Side-chain requirements of a minibinder directed at a VapC family toxin

The target was a type II toxin-antitoxin system VapC family toxin from Verrucomicrobiales, with the sequence: MKLLLDTCAALWWWDGSSRLSAAAEAALEEQSNEVALHQVTFLEIAIKHSRGKLGIPKAPQALVAEALEEYELAYHRLGDRDIVRLATLPLHHRDPFDRLLIAHALEHSLTVVTSDSKFAEYGVSVLW

The starting design was an 89-residue minibinder with the sequence: QDDDDDSPEGRRRRKRRLERIMDDPVRRWKKARREAGEDDDEDDDSVYALARLAYEGFGFDDDDVDDDDVEQFESFLSDFLAFFLPLPQ

Modelled complex:
Amino acid sequence: MKLLLDTCAALWWWDGSSRLSAAAEAALEEQSNEVALHQVTFLEIAIKHSRGKLGIPKAPQALVAEALEEYELAYHRLGDRDIVRLATLPLHHRDPFDRLLIAHALEHSLTVVTSDSKFAEYGVSVLW
Amino acid sequence: QDDDDDSPEGRRRRKRRLERIMDDPVRRWKKARREAGEDDDEDDDSVYALARLAYEGFGFDDDDVDDDDVEQFESFLSDFLAFFLPLPQ
Repeated sequence: MKLLLDTCAALWWWDGSSRLSAAAEAALEEQSNEVALHQVTFLEIAIKHSRGKLGIPKAPQALVAEALEEYELAYHRLGDRDIVRLATLPLHHRDPFDRLLIAHALEHSLTVVTSDSKFAEYGVSVLW
Repeated sequence: QDDDDDSPEGRRRRKRRLERIMDDPVRRWKKARREAGEDDDEDDDSVYALARLAYEGFGFDDDDVDDDDVEQFESFLSDFLAFFLPLPQ
């Protein structure tokens, strides 16, 4: 499976939080699955940290760089096709970070690891 | 100063100011990539999309954005682009 982390799932996984579901944890630790972190998730973490809205144990760039190496994550960048797809999404969400993750997942046929059931309303595959 | 002007001219002036704030970090980032041997201009729309996303993520009230808010955002964006993309790791 090709999995895409949402921001909360990434943070919970890296922190060892019990808020990560057992099914999500099993899928993320399955060696045959490819797990991706998107550039917009790094951006969201960096913004929340700079505004004092997120308690993390180290600077965002260090947190993400170490996670990419430790968990062997694929790093995905925002591309032109994601932007085009975003423009066609229904307005079920106002969160622009979530909307970009959804657009990317649809464009690349990824399953999003997220506890937010609203992702499925866009027709994206979700796992929790 | 000019941020208190509610006229159409004042609004256009504020819009151009915000666009320059995003543009300066992006131009520096593009220059650094070219100097490192990367000359992919196709990333321009993606980088501006990231800059706009960052601005929305700060959650500023457009009517209450002051010079300190702009400085905070500009500093964040410049640092983010520097850490994130301009040079290979």

The site was largely helical. Its nonpolar surface included target residues V40, F42, L43, I47, L78, I83, P96, F97 and L100, accompanied by the polar Q39, S50 and Q61 and the charged R51, R77 and D80. The binder met this surface with helices 2 and 3, the latter followed by a C-terminal loop. All structures and changes in binding described here were predicted by computation, and none was observed experimentally. Each mutant was made from the running best, initially the starting design, and compared with it.

1. F83N replaced a phenylalanine in binder helix 3 that rested against target Q61. With this substitution, the binder was expected to bind more tightly, and the mutant became the running best. N83 formed a hydrogen bond to Q61 through its own backbone. The smaller, polar side chain may therefore have helped indirectly, by letting the main chain settle near the glutamine.

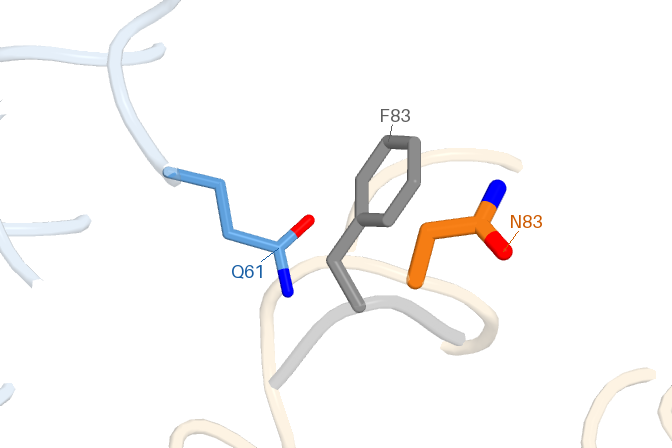
F83N beside target Q61, with the old side chain in gray, the new one in orange and the target residue in blue. The close-ups each come from a single predicted structure, whose polar contacts are dashed; the discussion ignores those that don't recur across predictions.

2. In binder helix 2, F58M exchanged a ring that lay against target I47 and R51, at a position whose backbone also hydrogen-bonded to R51. Following the substitution, predicted binding was reduced, and F58 was retained. Methionine only grazed target I47, S50 and R51, and binder Q72 lost its hydrogen bond to the backbone of target S50. A flexible chain probably covered this patch less well than a broad, rigid ring.

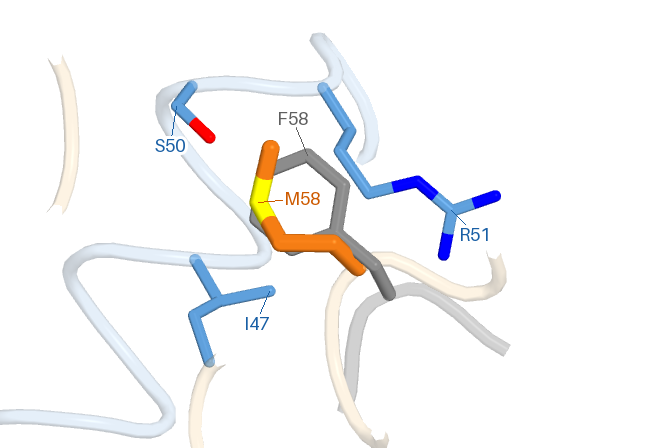
F58M with target I47, S50 and R51.

3. N83Q/L85F lengthened the binder residue bonded to target Q61 and enlarged a loop leucine that brushed target Q39 and R77. When introduced together, the substitutions impaired modelled binding, and neither was kept. Q83 lacked the hydrogen bond and scarcely reached Q61, while F85 made the same marginal contacts as leucine. The missing bond offered a plausible explanation, although the two effects could not be separated.

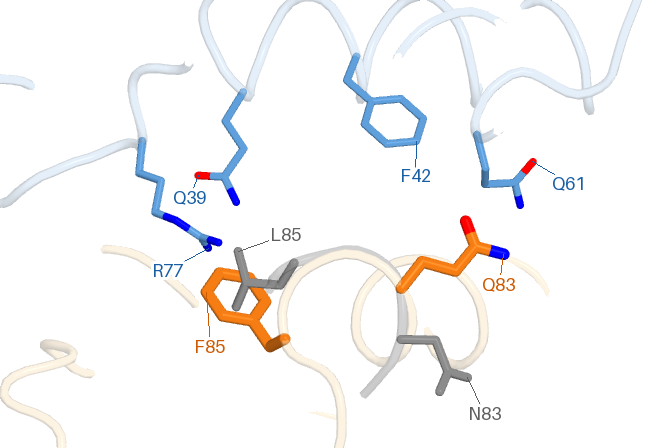
N83Q/L85F with target Q39, F42, Q61 and R77, the old binder superimposed on the new pose.

4. F76Y added a hydroxyl to a ring in binder helix 3 that sat among target L43, A46, I47 and S50. With tyrosine there, the binder was expected to bind far less tightly, and the mutant was discarded. It could not be placed on the target with confidence. The mostly nonpolar surroundings may have offered the hydroxyl neither room nor a suitable partner to replace the water lost on burial.

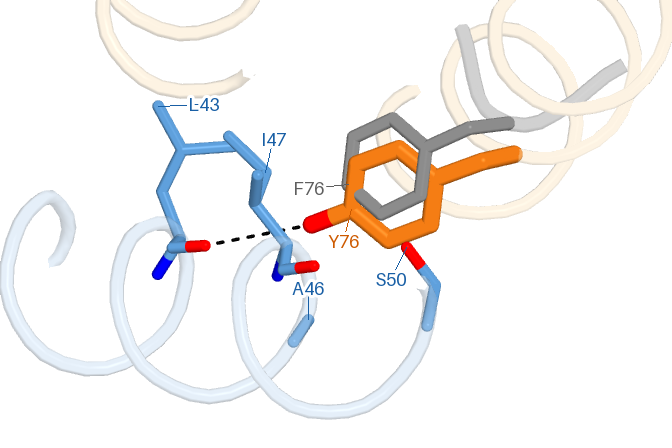
F76Y with target L43, A46, I47 and S50.

5. F58D put an acidic side chain in place of the binder ring that covered target I47 and R51. Following this substitution, computed binding was greatly reduced, so the running best stood. No reliable binding arrangement emerged. Although aspartate can pair with arginine, this result and that of F58M suggested that the position depended on broad nonpolar contact with the isoleucine and the arginine's side chain.

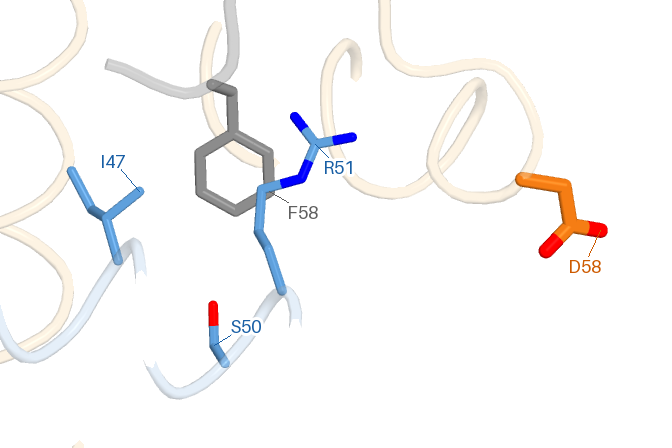
F58D with target I47, S50 and R51, the mutant superimposed on the earlier design's pose.

6. G57M gave a side chain to a glycine in binder helix 2 that had only slight contact with target I47 and F97. Once introduced, it was predicted to impair binding severely and was rejected. M57 did pack against both residues, but binder L53 lost contact with target P96. The added bulk may have displaced the helix, gaining local contact at the expense of the neighbouring fit.

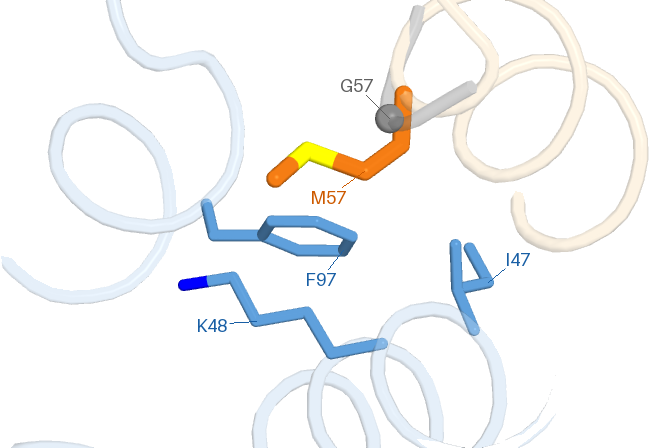
G57M with target I47, K48 and F97.

7. L50S shortened a leucine in binder helix 2 that nestled against target Q39, L43 and L78. With serine in its place, the binder was expected to bind much less tightly, and leucine stayed. The mutant had no well-defined position on the target. A small polar side chain presumably could not cover the two target leucines as the original had.

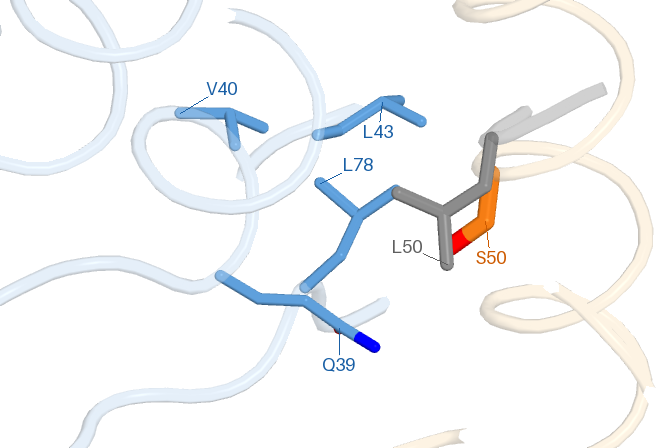
L50S with target Q39, V40, L43 and L78.

8. L53I/A54M altered adjacent residues of binder helix 2. L53 had contacted target V40, L43, P96, F97 and L100, whereas A54 lightly touched target L43 and I47. Following the double substitution, predicted binding fell sharply, and the pair was dropped. The complex was too uncertain for contacts to be assigned. Branching near the backbone at position 53, extra bulk at position 54, or both could have prevented the helix from seating.

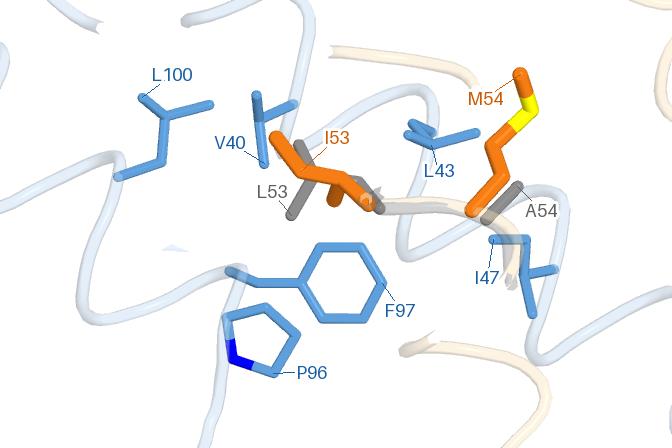
L53I/A54M with target V40, L43, I47, P96, F97 and L100.

9. L50F placed an aromatic ring where the binder's leucine met target Q39, L43 and L78. In this binder, the substitution impaired computed binding and was not adopted. F50 kept the same partners, but binder L53 no longer packed against target V40 and L100. The ring appeared to preserve the nonpolar character of the position while being large enough to disturb its neighbour.

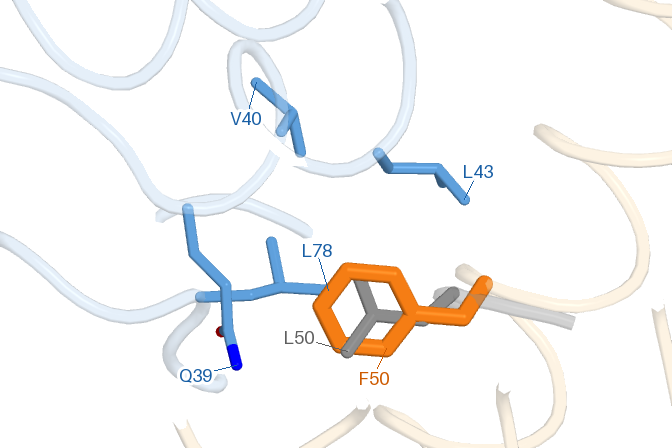
L50F with target Q39, V40, L43 and L78.

10. A54L enlarged the binder alanine that skimmed target L43 and I47, this time leaving L53 alone. With A54L, far weaker binding was expected, and alanine was kept. No dependable model of the complex was obtained. The result suggested that little space lay between helix 2 and the target here, consistent with the earlier mutant containing A54M.

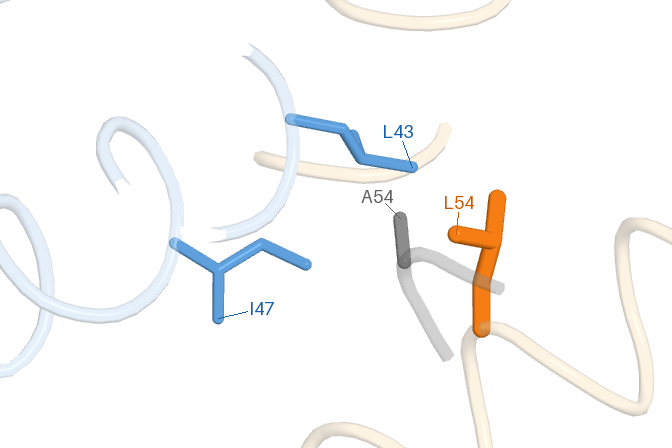
A54L with target L43 and I47.

11. S46N/L87N changed a serine in binder helix 2, hydrogen-bonded to the backbone of target L78, and a loop leucine lying against target F42, V64 and Y75. Following these substitutions, modelled binding was essentially unaltered, and neither was carried forward. Binder N46 preserved the bond and added contact with target G79, while N87 only brushed target Y75 and R77. A gain may have offset a loss, or both changes may have mattered little.

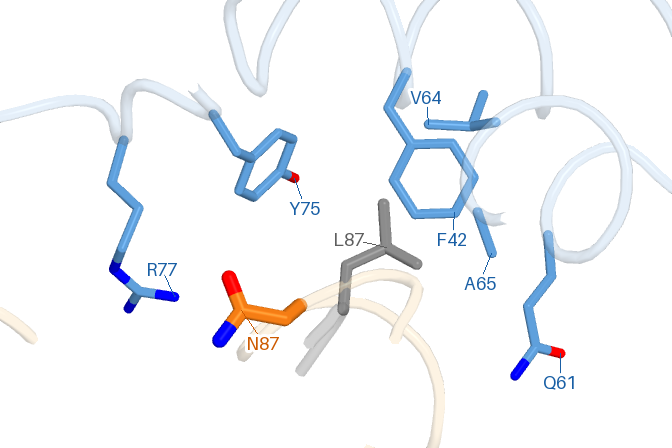
L87N with target F42, Q61, V64, A65, Y75 and R77.

12. L50K brought a positive charge to the binder position facing target Q39, L43 and L78. When introduced, it strongly impaired predicted binding and was set aside. The mutant's placement was uncertain. Lysine has a long aliphatic stem, but burying its charged tip beside leucines was probably costly. Taken with serine and phenylalanine, it pointed to a need for both hydrophobicity and a leucine-like size.

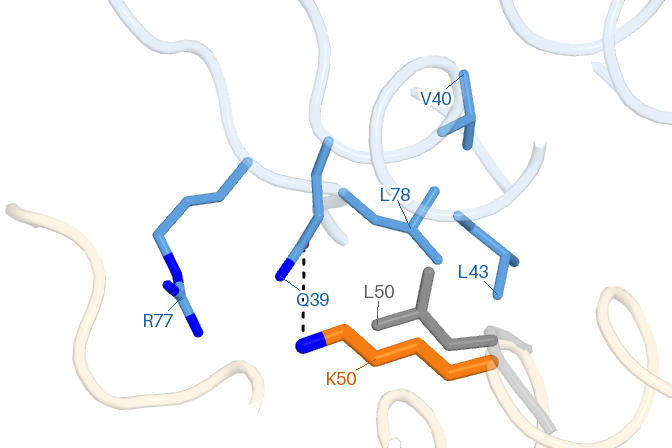
L50K with target Q39, V40, L43, R77 and L78.

13. L85Q made a polar residue of the binder loop leucine that lightly contacted target Q39 and R77. With glutamine there, the binder was expected to bind less tightly, so L85 remained. Q85 had no persistent contact with the target. The leucine may have helped to position the loop, although its sparse contacts did not fully explain the loss.

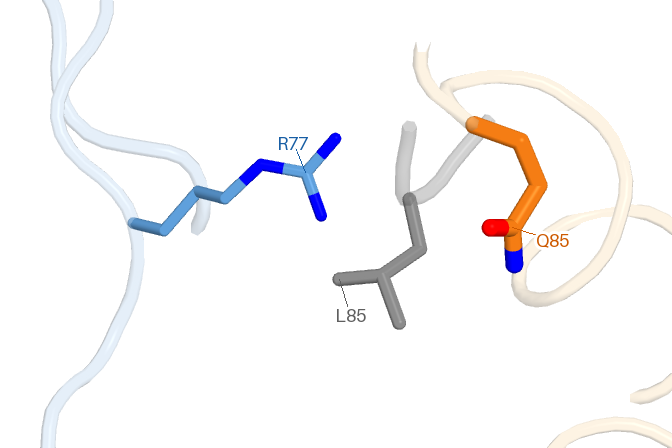
L85Q with target R77, the old binder superimposed on the new pose.

14. P86V replaced the next residue of the binder loop, a proline in glancing contact with target R77. Following the substitution, computed binding was about the same, and the running best was unchanged. Valine touched R77 just as lightly, suggesting that the proline's backbone constraint contributed little at this peripheral position.

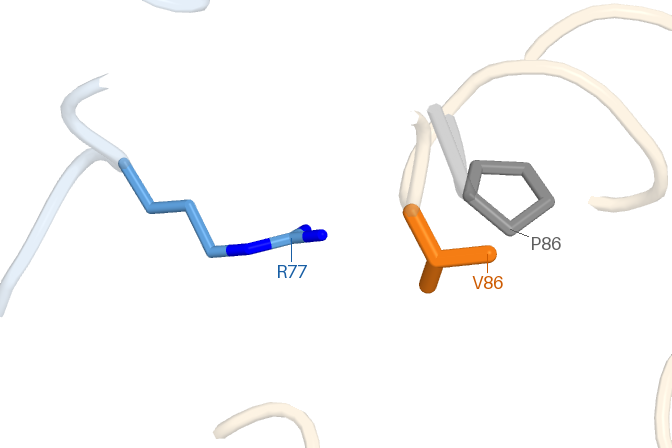
P86V with target R77.

15. D45R/S46A reversed a negative charge in binder helix 2 that lay near target D80, and removed the serine hydroxyl bonded to the backbone of target L78. Introduced together, the substitutions improved predicted binding, and both joined F83N in the running best. R45 formed a salt bridge with D80, and binder A46 rested against L78. Binder E42 also came against D80 and hydrogen-bonded to its backbone, despite their like charges. Exchanging repulsion for attraction at position 45 was a likely contributor, but no mutant isolated it.

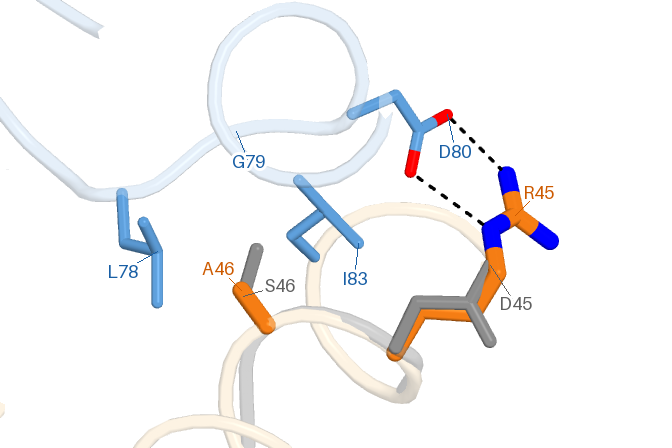
D45R/S46A with target L78, G79, D80 and I83.

16. L53F enlarged the binder leucine enclosed by target V40, L43, P96, F97 and L100. With this substitution, weaker binding was expected, and leucine was retained. The ring still met P96, F97 and L100 and reached target L78, but gave up V40 and L43. The backbone of binder L85 also lost a hydrogen bond to target R77. Phenylalanine apparently matched the shape of this hydrophobic pocket less well.

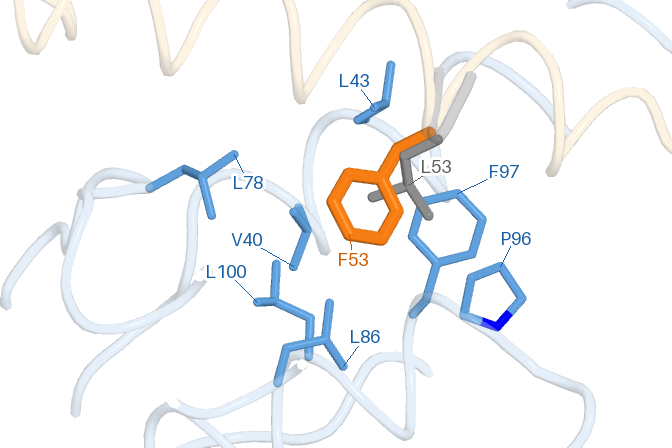
L53F with target V40, L43, L78, L86, P96, F97 and L100.

17. A49F added a ring to an alanine in binder helix 2 that contacted target I83. Following A49F, modelled binding was roughly unaltered, and the substitution was not kept. F49 reached target L78, I83, L86 and L100, while binder F80 and P88 gained contacts with target A46 and L68, respectively. There seemed to be room for the ring, but the contacts did not explain why it brought no benefit.

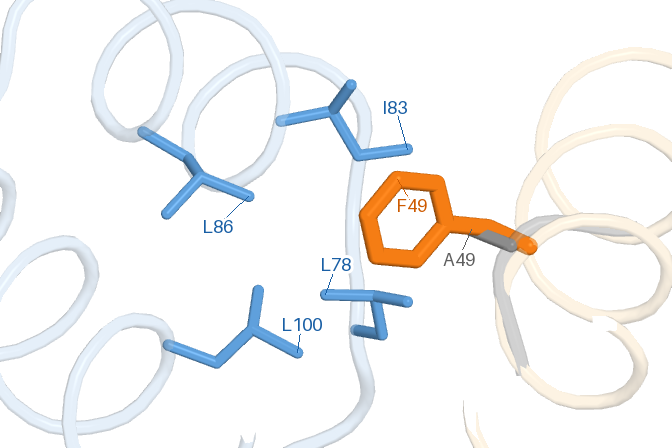
A49F with target L78, I83, L86 and L100.

18. F84I substituted a branched aliphatic residue for a phenylalanine in binder helix 3 that leaned on target F42. When introduced, it had no appreciable effect on predicted binding, and the running best stood. I84 maintained the contact with F42, which implied that a nonpolar side chain could serve here without being aromatic.

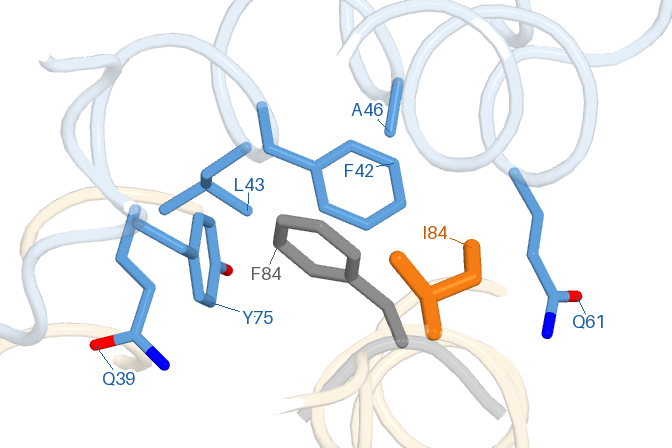
F84I with target Q39, F42, L43, A46, Q61 and Y75.

19. F84M exchanged the same binder ring, adjoining target F42, for an unbranched side chain. With methionine, the binder was expected to bind more tightly, and this mutant became the running best. M84 contacted both F42 and target Q61. Elsewhere, binder R45 gained contact with target I83, binder E42 lost its interactions with target D80, and binder D43 approached that like-charged residue. Methionine's flexibility may have allowed a fit unavailable to phenylalanine or isoleucine, although the distant rearrangement could also have contributed.

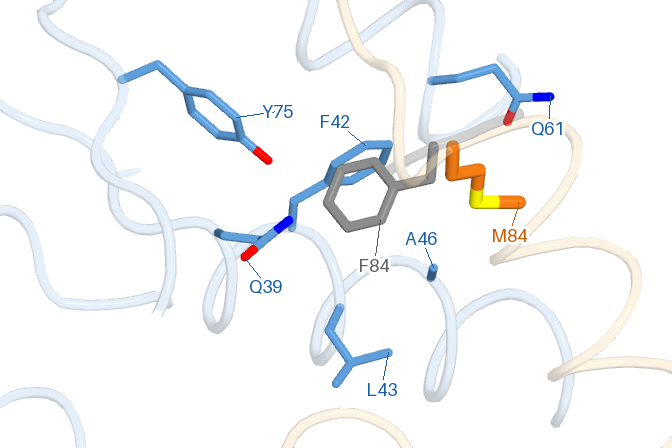
F84M with target Q39, F42, L43, A46, Q61 and Y75.

The best design overall carried D45R/S46A/F83N/F84M. It was predicted to bind far better than the starting design, with a confidently modelled interface, and had the sequence: QDDDDDSPEGRRRRKRRLERIMDDPVRRWKKARREAGEDDDEDDRAVYALARLAYEGFGFDDDDVDDDDVEQFESFLSDFLANMLPLPQ

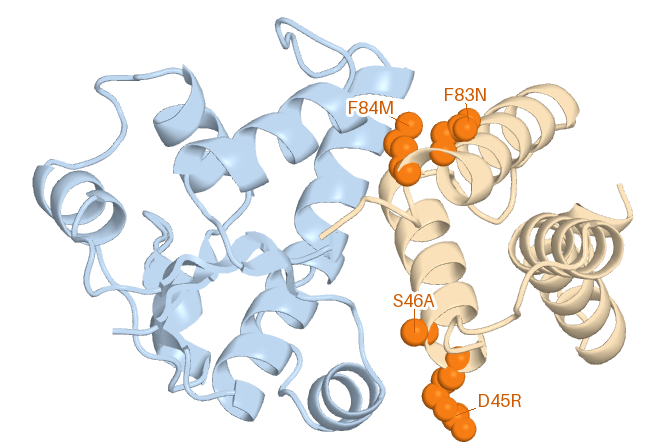
The whole final complex, with the target in pale blue, the binder in pale orange and the side chains that differ from the start as orange spheres.

The predictions favored a closely fitted hydrophobic core. On binder helix 2, this meant leucine at position 50 against target Q39 and L78, leucine at 53 among target V40, L43, P96, F97 and L100, and phenylalanine at 58 over target I47 and R51. On helix 3, it meant phenylalanine at 76 against target L43, A46, I47 and S50. Binder F80 also lay against target L43 but was never varied.

Around that core, the predictions favored arginine at binder position 45 together with alanine at 46, near target D80 and I83, asparagine at 83, and a flexible methionine at 84 spanning target F42 and Q61. Leucine was preferred at 85, in a loop that hydrogen-bonded to target R77 through the backbones of L85 and L87, whereas positions 49 and 86 tolerated the alternatives tried. The changes to avoid, by the same predictions, were polar or charged groups at binder positions 50, 58 and 76, loss of the ring at 58, aromatic enlargement at 50 or 53, and bulky side chains in place of A54 or G57. Added contact did not by itself improve predicted binding, and designs that disturbed the seating of binder L53 fared worse.